Engineer: The target is the antitoxin Xre/MbcA/ParS-like toxin-binding domain-containing protein from Burkholderiaceae.

Target sequence: MAKAHDSGKTPLSAQDEVPAEVMEALVALVQRMVAESGDPIGFDARQWLNRWLRGPVPALGGRLPVEFLHTPDGVVQITRILAGMQTGAYQ

Starting minibinder: MSVEELIEAIEDLLIELEKLLDKYAGYSDRIQELDTLYPRILMKYGRVKKRYRKGILPEEETLEKLEEVYKELQEIYEEIKEIEEEAR

Predicted structure:
Amino acid sequence: MAKAHDSGKTPLSAQDEVPAEVMEALVALVQRMVAESGDPIGFDARQWLNRWLRGPVPALGGRLPVEFLHTPDGVVQITRILAGMQTGAYQ
Amino acid sequence: MSVEELIEAIEDLLIELEKLLDKYAGYSDRIQELDTLYPRILMKYGRVKKRYRKGILPEEETLEKLEEVYKELQEIYEEIKEIEEEAR
């Protein structure tokens, strides 16, 4: 029985895991976008993604990006949101 | 304030922001929105620094753009601190 309101719980279930190939692709994308501008002190693309993928996003109807990463269409959707950050356009 | 002094101030603030964003990861829709904006500001900051160091961007324009970056980061910091106070 999963309780969504348990704020202190660290997700350990397989449903909260990002497939390894998907995670590496997303990290590479974010790292490339930030590195094109120089590497700001203290920014770690993997660390940022670990937290961002697990927070609610209004463009996803308040759902978590991690929920979308188990299908090809969902991966495309998340990738578009991330890539849109570089152009200054909100997606 | 010199370009170098402003860069130092910005980078000190970035260290604090990384701690706060990690601490409050996923806490609310607003934290997530701020964390989504955060790397966009970092990309802007990096572009300004890079162009200044290459000699493409004049000092006065560099200061203006860095002041915008600093203000944007301070606004995120202040919003997170307000959320932190409400969470008590």

Analyst: All structures and outcomes here come from computation, with nothing measured by experiment.

Engineer: What does Q32N, in the binder's second helix, do?

Analyst: It ranks far lower than the starting design, which remains the current lead. Q32 hydrogen-bonds to the target backbone at W52 and G55 and rests against G55 and P56. Asparagine keeps only the packing on G55, although binder M43 picks up target S37. The shorter side chain apparently leaves its amide out of reach here.

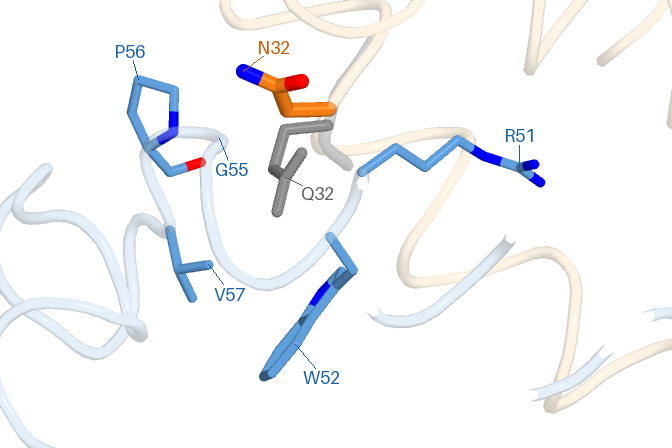
Q32N, with the old side chain in gray, the new one in orange, and target residues including W52, G55 and P56 in blue. The close-ups each come from a single predicted structure, whose polar contacts are dashed; a bond that most other predictions lack is treated as absent in the text.

Engineer: What about D29E, a turn earlier in that helix?

Analyst: It outperforms the start in silico and becomes the current lead. D29 only grazes target P56, whereas glutamate lies against both P56 and P58, probably thanks to its extra methylene. Binder E33 and M43 also gain contact with target P58 and S37 respectively, while binder E18 leaves target G42.

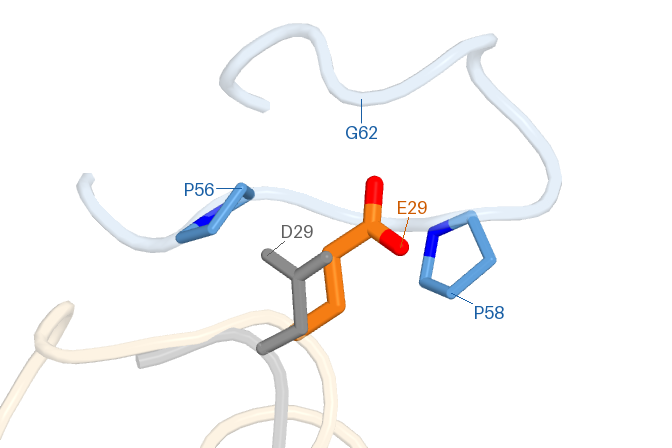
D29E beside target P56, P58 and G62.

Engineer: How does L21M+D35Y fare?

Analyst: The pair ranks far lower. Binder position 21, in the first helix, only brushes target R51 with either side chain. In the second helix, D35 forms a salt bridge with target R51 and a side-chain hydrogen bond to target W48. Tyrosine lies against both residues but gives up those bonds. That is a plausible cause, though this trial cannot separate the two changes.

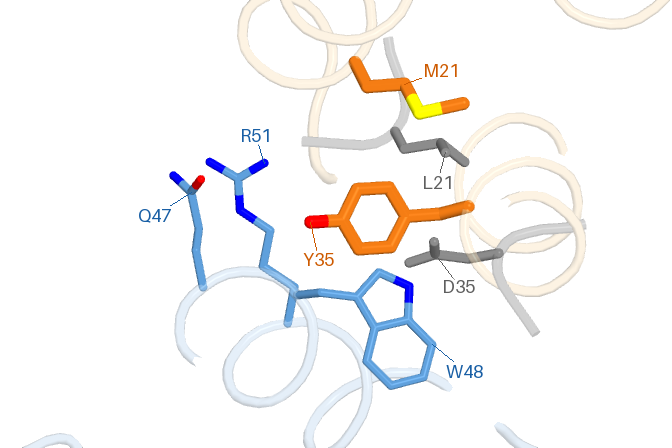
L21M+D35Y with target Q47, W48 and R51.

Engineer: And D35L by itself?

Analyst: It underperforms in silico by a wide margin. Leucine touches target W48, R51 and W52 and retains the backbone hydrogen bond to W48, but has no carboxylate for the salt bridge or the side-chain hydrogen bond. Binder Q32 also loses its bond to target G55 and its contact with V57. Hydrophobic packing seems a poor substitute for those polar interactions.

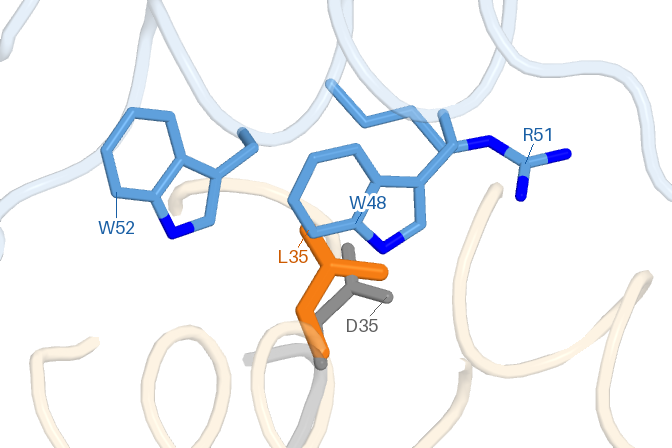
D35L among target W48, R51 and W52.

Engineer: What follows from E11R, a charge reversal in the first helix?

Analyst: The ranking hardly moves, so the current lead keeps E11. Neither side chain makes lasting contact with the target, which probably explains the indifference.

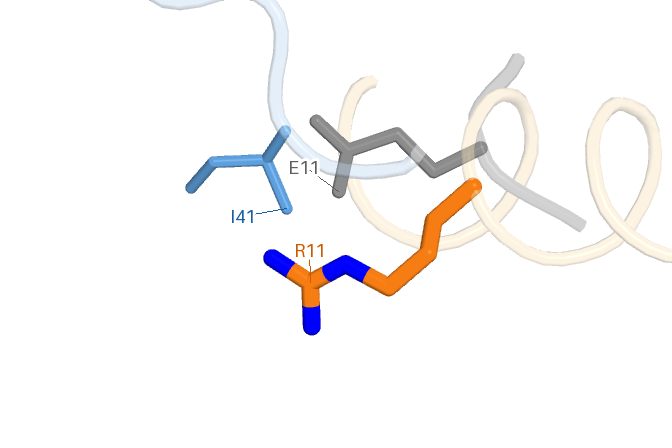
E11R shown with target I41.

Engineer: What does P39L do in the second helix?

Analyst: It ranks higher, making D29E+P39L the current lead. Proline touches target F43, W48 and M85, and leucine keeps only the two aromatics. Binder L21 now meets target R51, and binder D35 trades its backbone hydrogen bond to target W48 for packing. These contacts do not clearly explain the gain. Leucine may make a better helix, since proline lacks the backbone NH that helical hydrogen bonding needs.

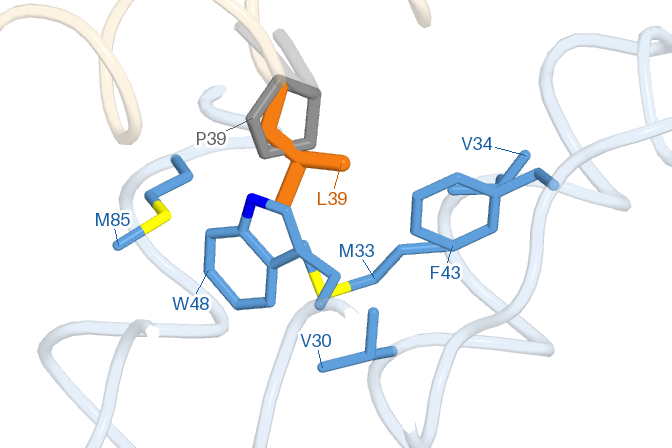
P39L with target residues including F43, W48 and M85.

Engineer: How about L39F+G46A, along the same helix?

Analyst: It ranks about level with the current lead and is not kept. Phenylalanine adds target V30, M33, V34 and M85 to leucine's contacts. Alanine settles against target S37, G38 and P40, in a region glycine only skims. Meanwhile, binder D35 loses its packing on target W48, and binder M43 loses target V34. A wider footprint does not necessarily lift the ranking.

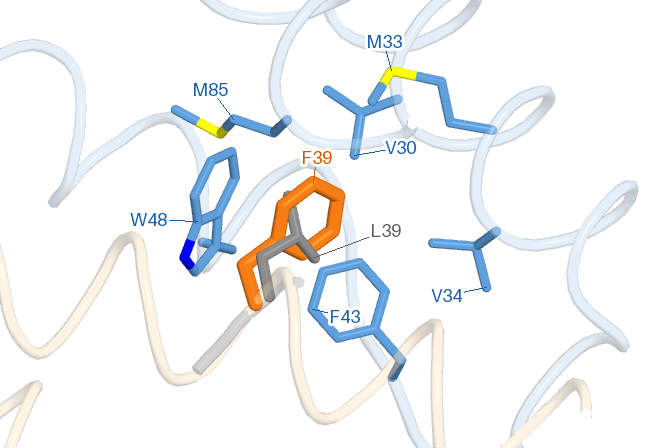
L39F amid target V30, M33, V34, F43, W48 and M85.

Engineer: What happens with Q32N on the D29E+P39L background?

Analyst: Here it is roughly a tie, and Q32 stays. Asparagine now preserves the hydrogen bonds to the target backbone at W52 and G55, though its packing shrinks to G55 alone. Set against the first trial, this suggests that those bonds matter more than the packing, and that the surrounding residues decide whether the shorter amide can form them.

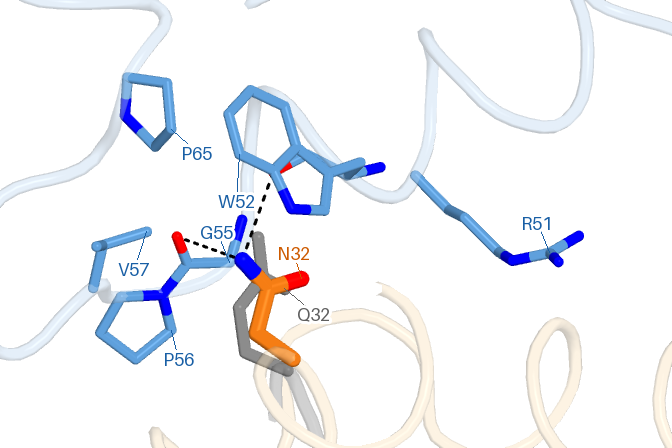
Q32N near target W52, G55, P56 and V57.

Engineer: And K50H, farther along the second helix?

Analyst: There is no appreciable difference, and the change is dropped. Lysine sits at the fringe of target E36, S37 and G38, while histidine rests on G38. That modest contact appears to add little.

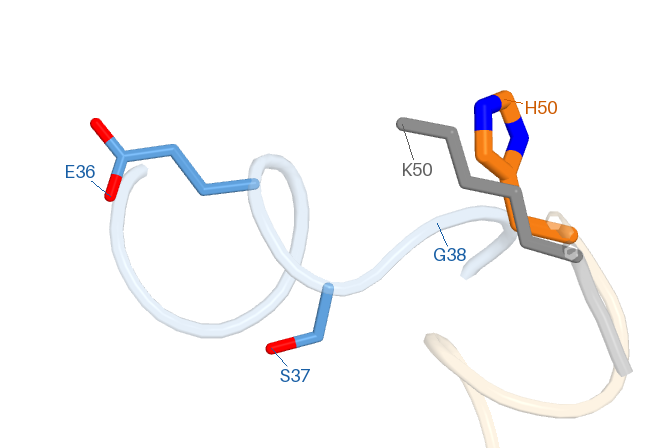
K50H next to target E36, S37 and G38.

Engineer: How does D35Q compare with the current lead?

Analyst: It ranks lower. Glutamine hydrogen-bonds to target R51 in place of the salt bridge, and its bond to target W48 comes from the backbone instead of the side chain. Binder T36 also loses its hydrogen bond to target W52, and binder M43 loses target M85. A neutral amide seems to replace only part of what the carboxylate provides.

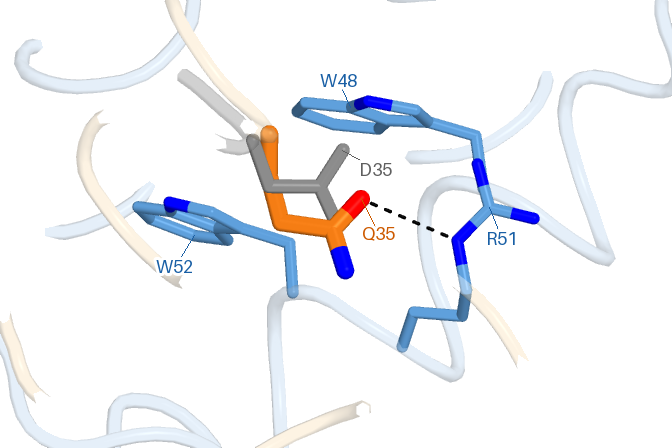
D35Q with target W48, R51 and W52.

Engineer: What comes of E29I+M43F, both in the second helix?

Analyst: That combination underperforms in silico. Isoleucine still meets target P56 and P58, and phenylalanine touches the same target residues as methionine: M33, V34, S37, M85 and Q86. The contacts do not explain the drop, and neither change can be blamed alone.

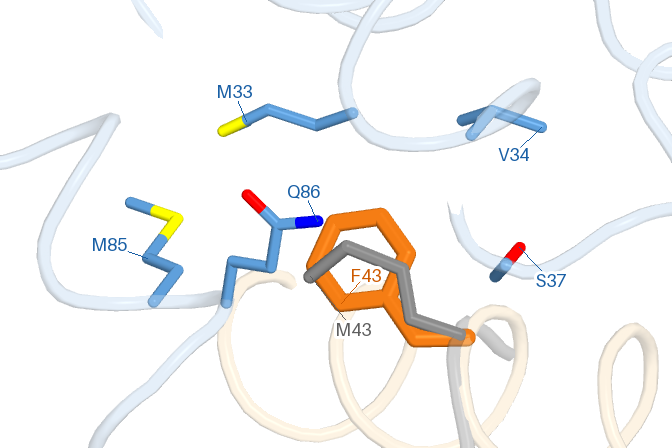
M43F among target M33, V34, S37, M85 and Q86.

Engineer: What about Q32R+D35I?

Analyst: It falls far below the current lead. Arginine bonds to the target backbone at P56 instead of W52 and G55. Isoleucine lies against target W48, R51 and W52 but lacks aspartate's salt bridge and side-chain hydrogen bond. Binder E29 also comes off target P56 and P58, and binder R40 off target M85, although binder K49 gains target D39. Disrupting both polar anchors is a likely cause, but each change's share is unknown.

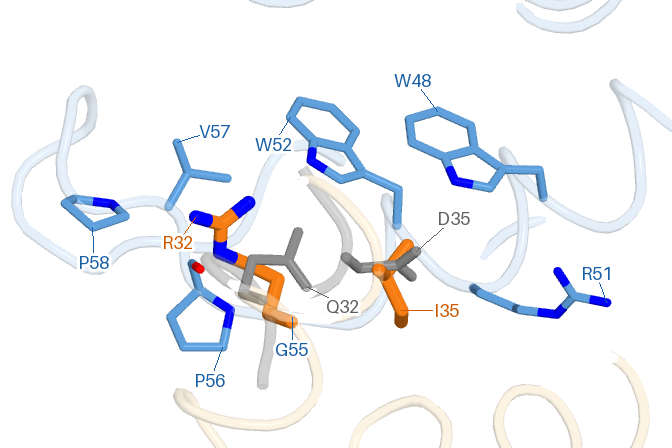
Q32R+D35I with target residues including W48, R51, W52, G55 and P56.

Engineer: And Q32N+L42F?

Analyst: This pair ranks higher and joins D29E+P39L in the current lead. N32 holds the hydrogen bonds to the target backbone at W52 and G55 and rests against both, while giving up P56 and V57. Farther along the second helix, F42 keeps leucine's contact with target F43 and extends to V34. Binder D35 regains its backbone bond to target W48 but loses packing on R51, and binder K49 meets target D39.

Since Q32N alone is neutral on the same background, the larger ring at 42 probably helps by covering more hydrophobic surface. Whether it would do so without Q32N is untested.

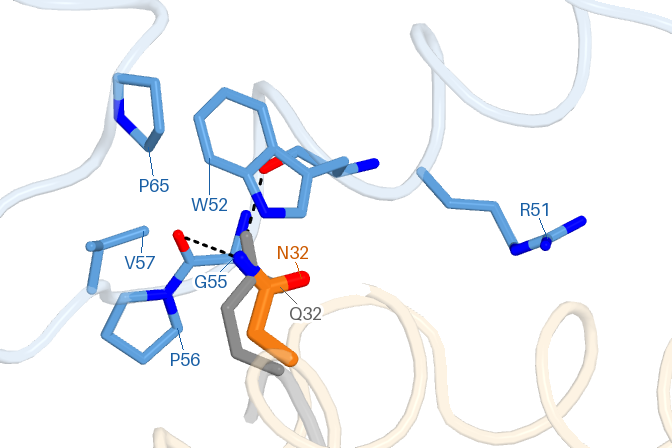
Q32N alongside target R51, W52, G55 and P56.

Engineer: How does E29Q+R40V turn out?

Analyst: It ranks much the same, and neither change is carried forward. Glutamine lies on target P56 and P58 as glutamate does, suggesting that this contact needs no charge. At position 40 in the second helix, valine keeps arginine's contact with target M85 and adds A89.

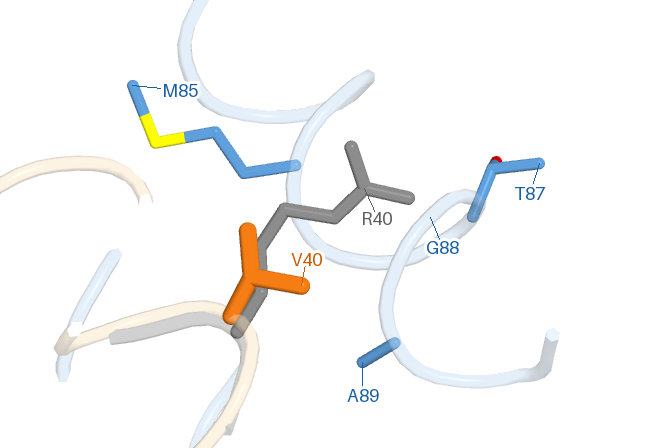
R40V near target M85, T87, G88 and A89.

Engineer: What does R40I+R53H do?

Analyst: The result is about even, so the current lead stands. Isoleucine reaches target G88 and A89 as well as M85, and binder D35 regains packing on target R51. Farther along the helix, histidine gives up R53's salt bridge to target D39 and finds no stable partner. The effects could be individually small or could cancel.

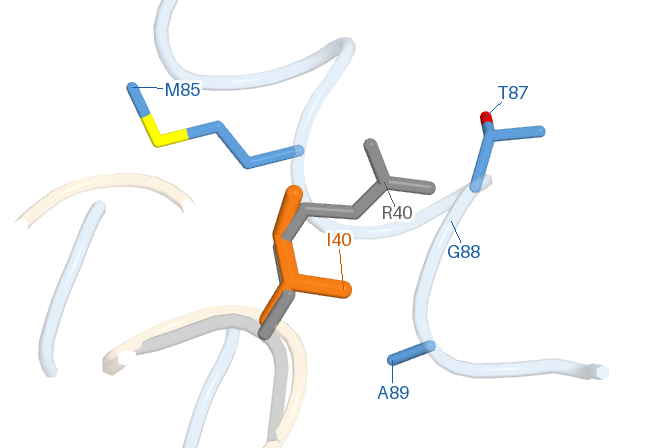
R40I with target M85, T87, G88 and A89.

Engineer: And R40M alone?

Analyst: It ranks neither clearly higher nor lower, and R40 stays. Methionine keeps target M85 and adds Y90. Every side chain tried here can touch M85, and reaching beyond it brings no evident benefit.

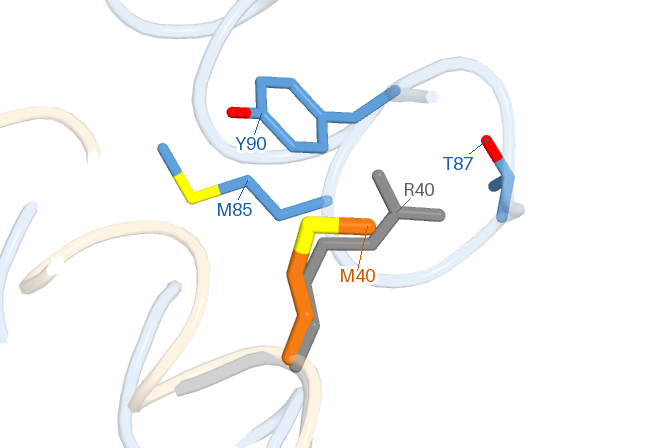
R40M beside target M85, T87 and Y90.

Engineer: What about E33Q, in the second helix?

Analyst: The ranking is essentially unchanged, so E33 remains. Both side chains lean on target P58, a contact that apparently does not depend on the negative charge.

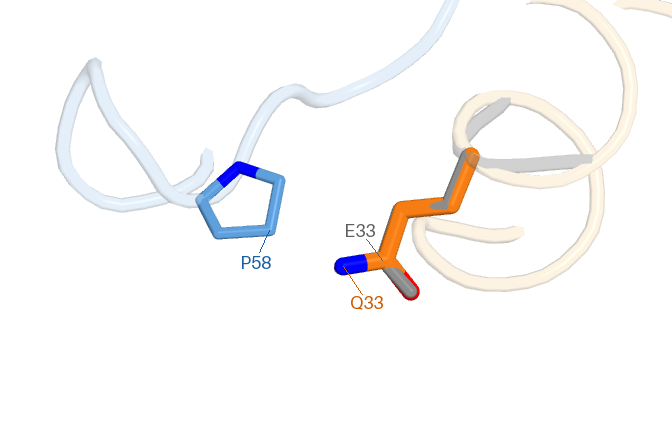
E33Q next to target P58.

Engineer: How does D22S+E29M fare?

Analyst: It performs on a par with the current lead in silico and is not adopted. In the first helix, serine loses D22's hydrogen bond to target Q47 and its salt bridge with target R51. Methionine keeps the contact with target P56 and P58, and binder D35 gains packing on R51. D22 may be dispensable because binder E18 and D35 also pair with that arginine, though M29 could be masking a loss.

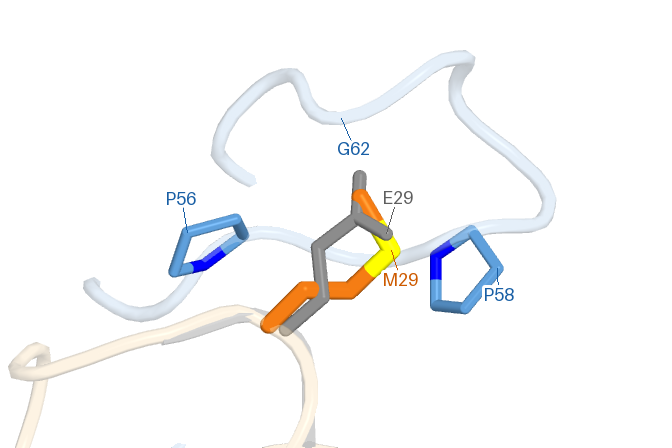
E29M with target P56, P58 and G62.

Engineer: Which design is best overall?

Analyst: The one carrying D29E+Q32N+P39L+L42F. It ranks far higher than the start, and its interface is predicted with confidence.

Final sequence: MSVEELIEAIEDLLIELEKLLDKYAGYSERINELDTLYLRIFMKYGRVKKRYRKGILPEEETLEKLEEVYKELQEIYEEIKEIEEEAR

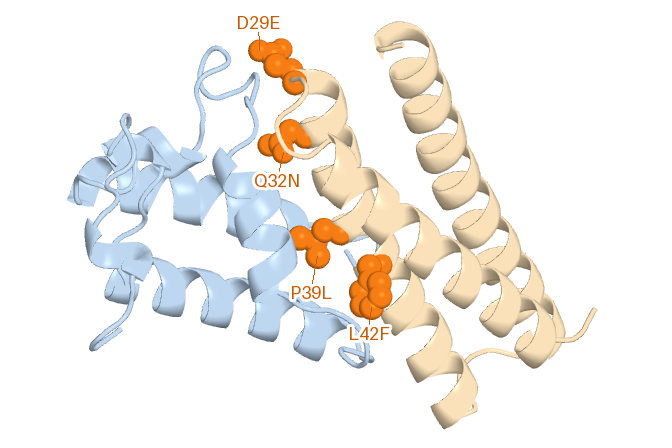
The whole final complex, with the target in pale blue, the binder in pale orange, and side chains that differ from the start as orange spheres.

Engineer: What does this target want from a binder?

Analyst: The predictions favor an interface carried mainly by the binder's second helix, with polar anchors next to a hydrophobic stretch. The clearest preference is aspartate at 35, pairing with target R51 and hydrogen-bonding to W48. Position 32 favors an amide that reaches the target backbone at W52 and G55, which asparagine manages only in some backgrounds. Position 29 favors enough reach to lie on target P56 and P58, apparently without needing a charge.

In the hydrophobic stretch, the favored design sets binder L39 against target F43 and W48, binder F42 against target V34 and F43, and binder M43 against target M33 and V34. At the edges, binder E18 and D22 pair with target R51, and binder K49 and R53 with target D39, though the bridges from 22 and 53 can each be lost in a paired change without evident cost. Binder positions 11, 33, 40 and 50 tolerate the substitutions tried.

The predictions argue against replacing binder D35, losing the hydrogen bonds from 32, keeping proline at 39, or combining E29I+M43F. Extra contacts alone are no guarantee of stronger predicted binding.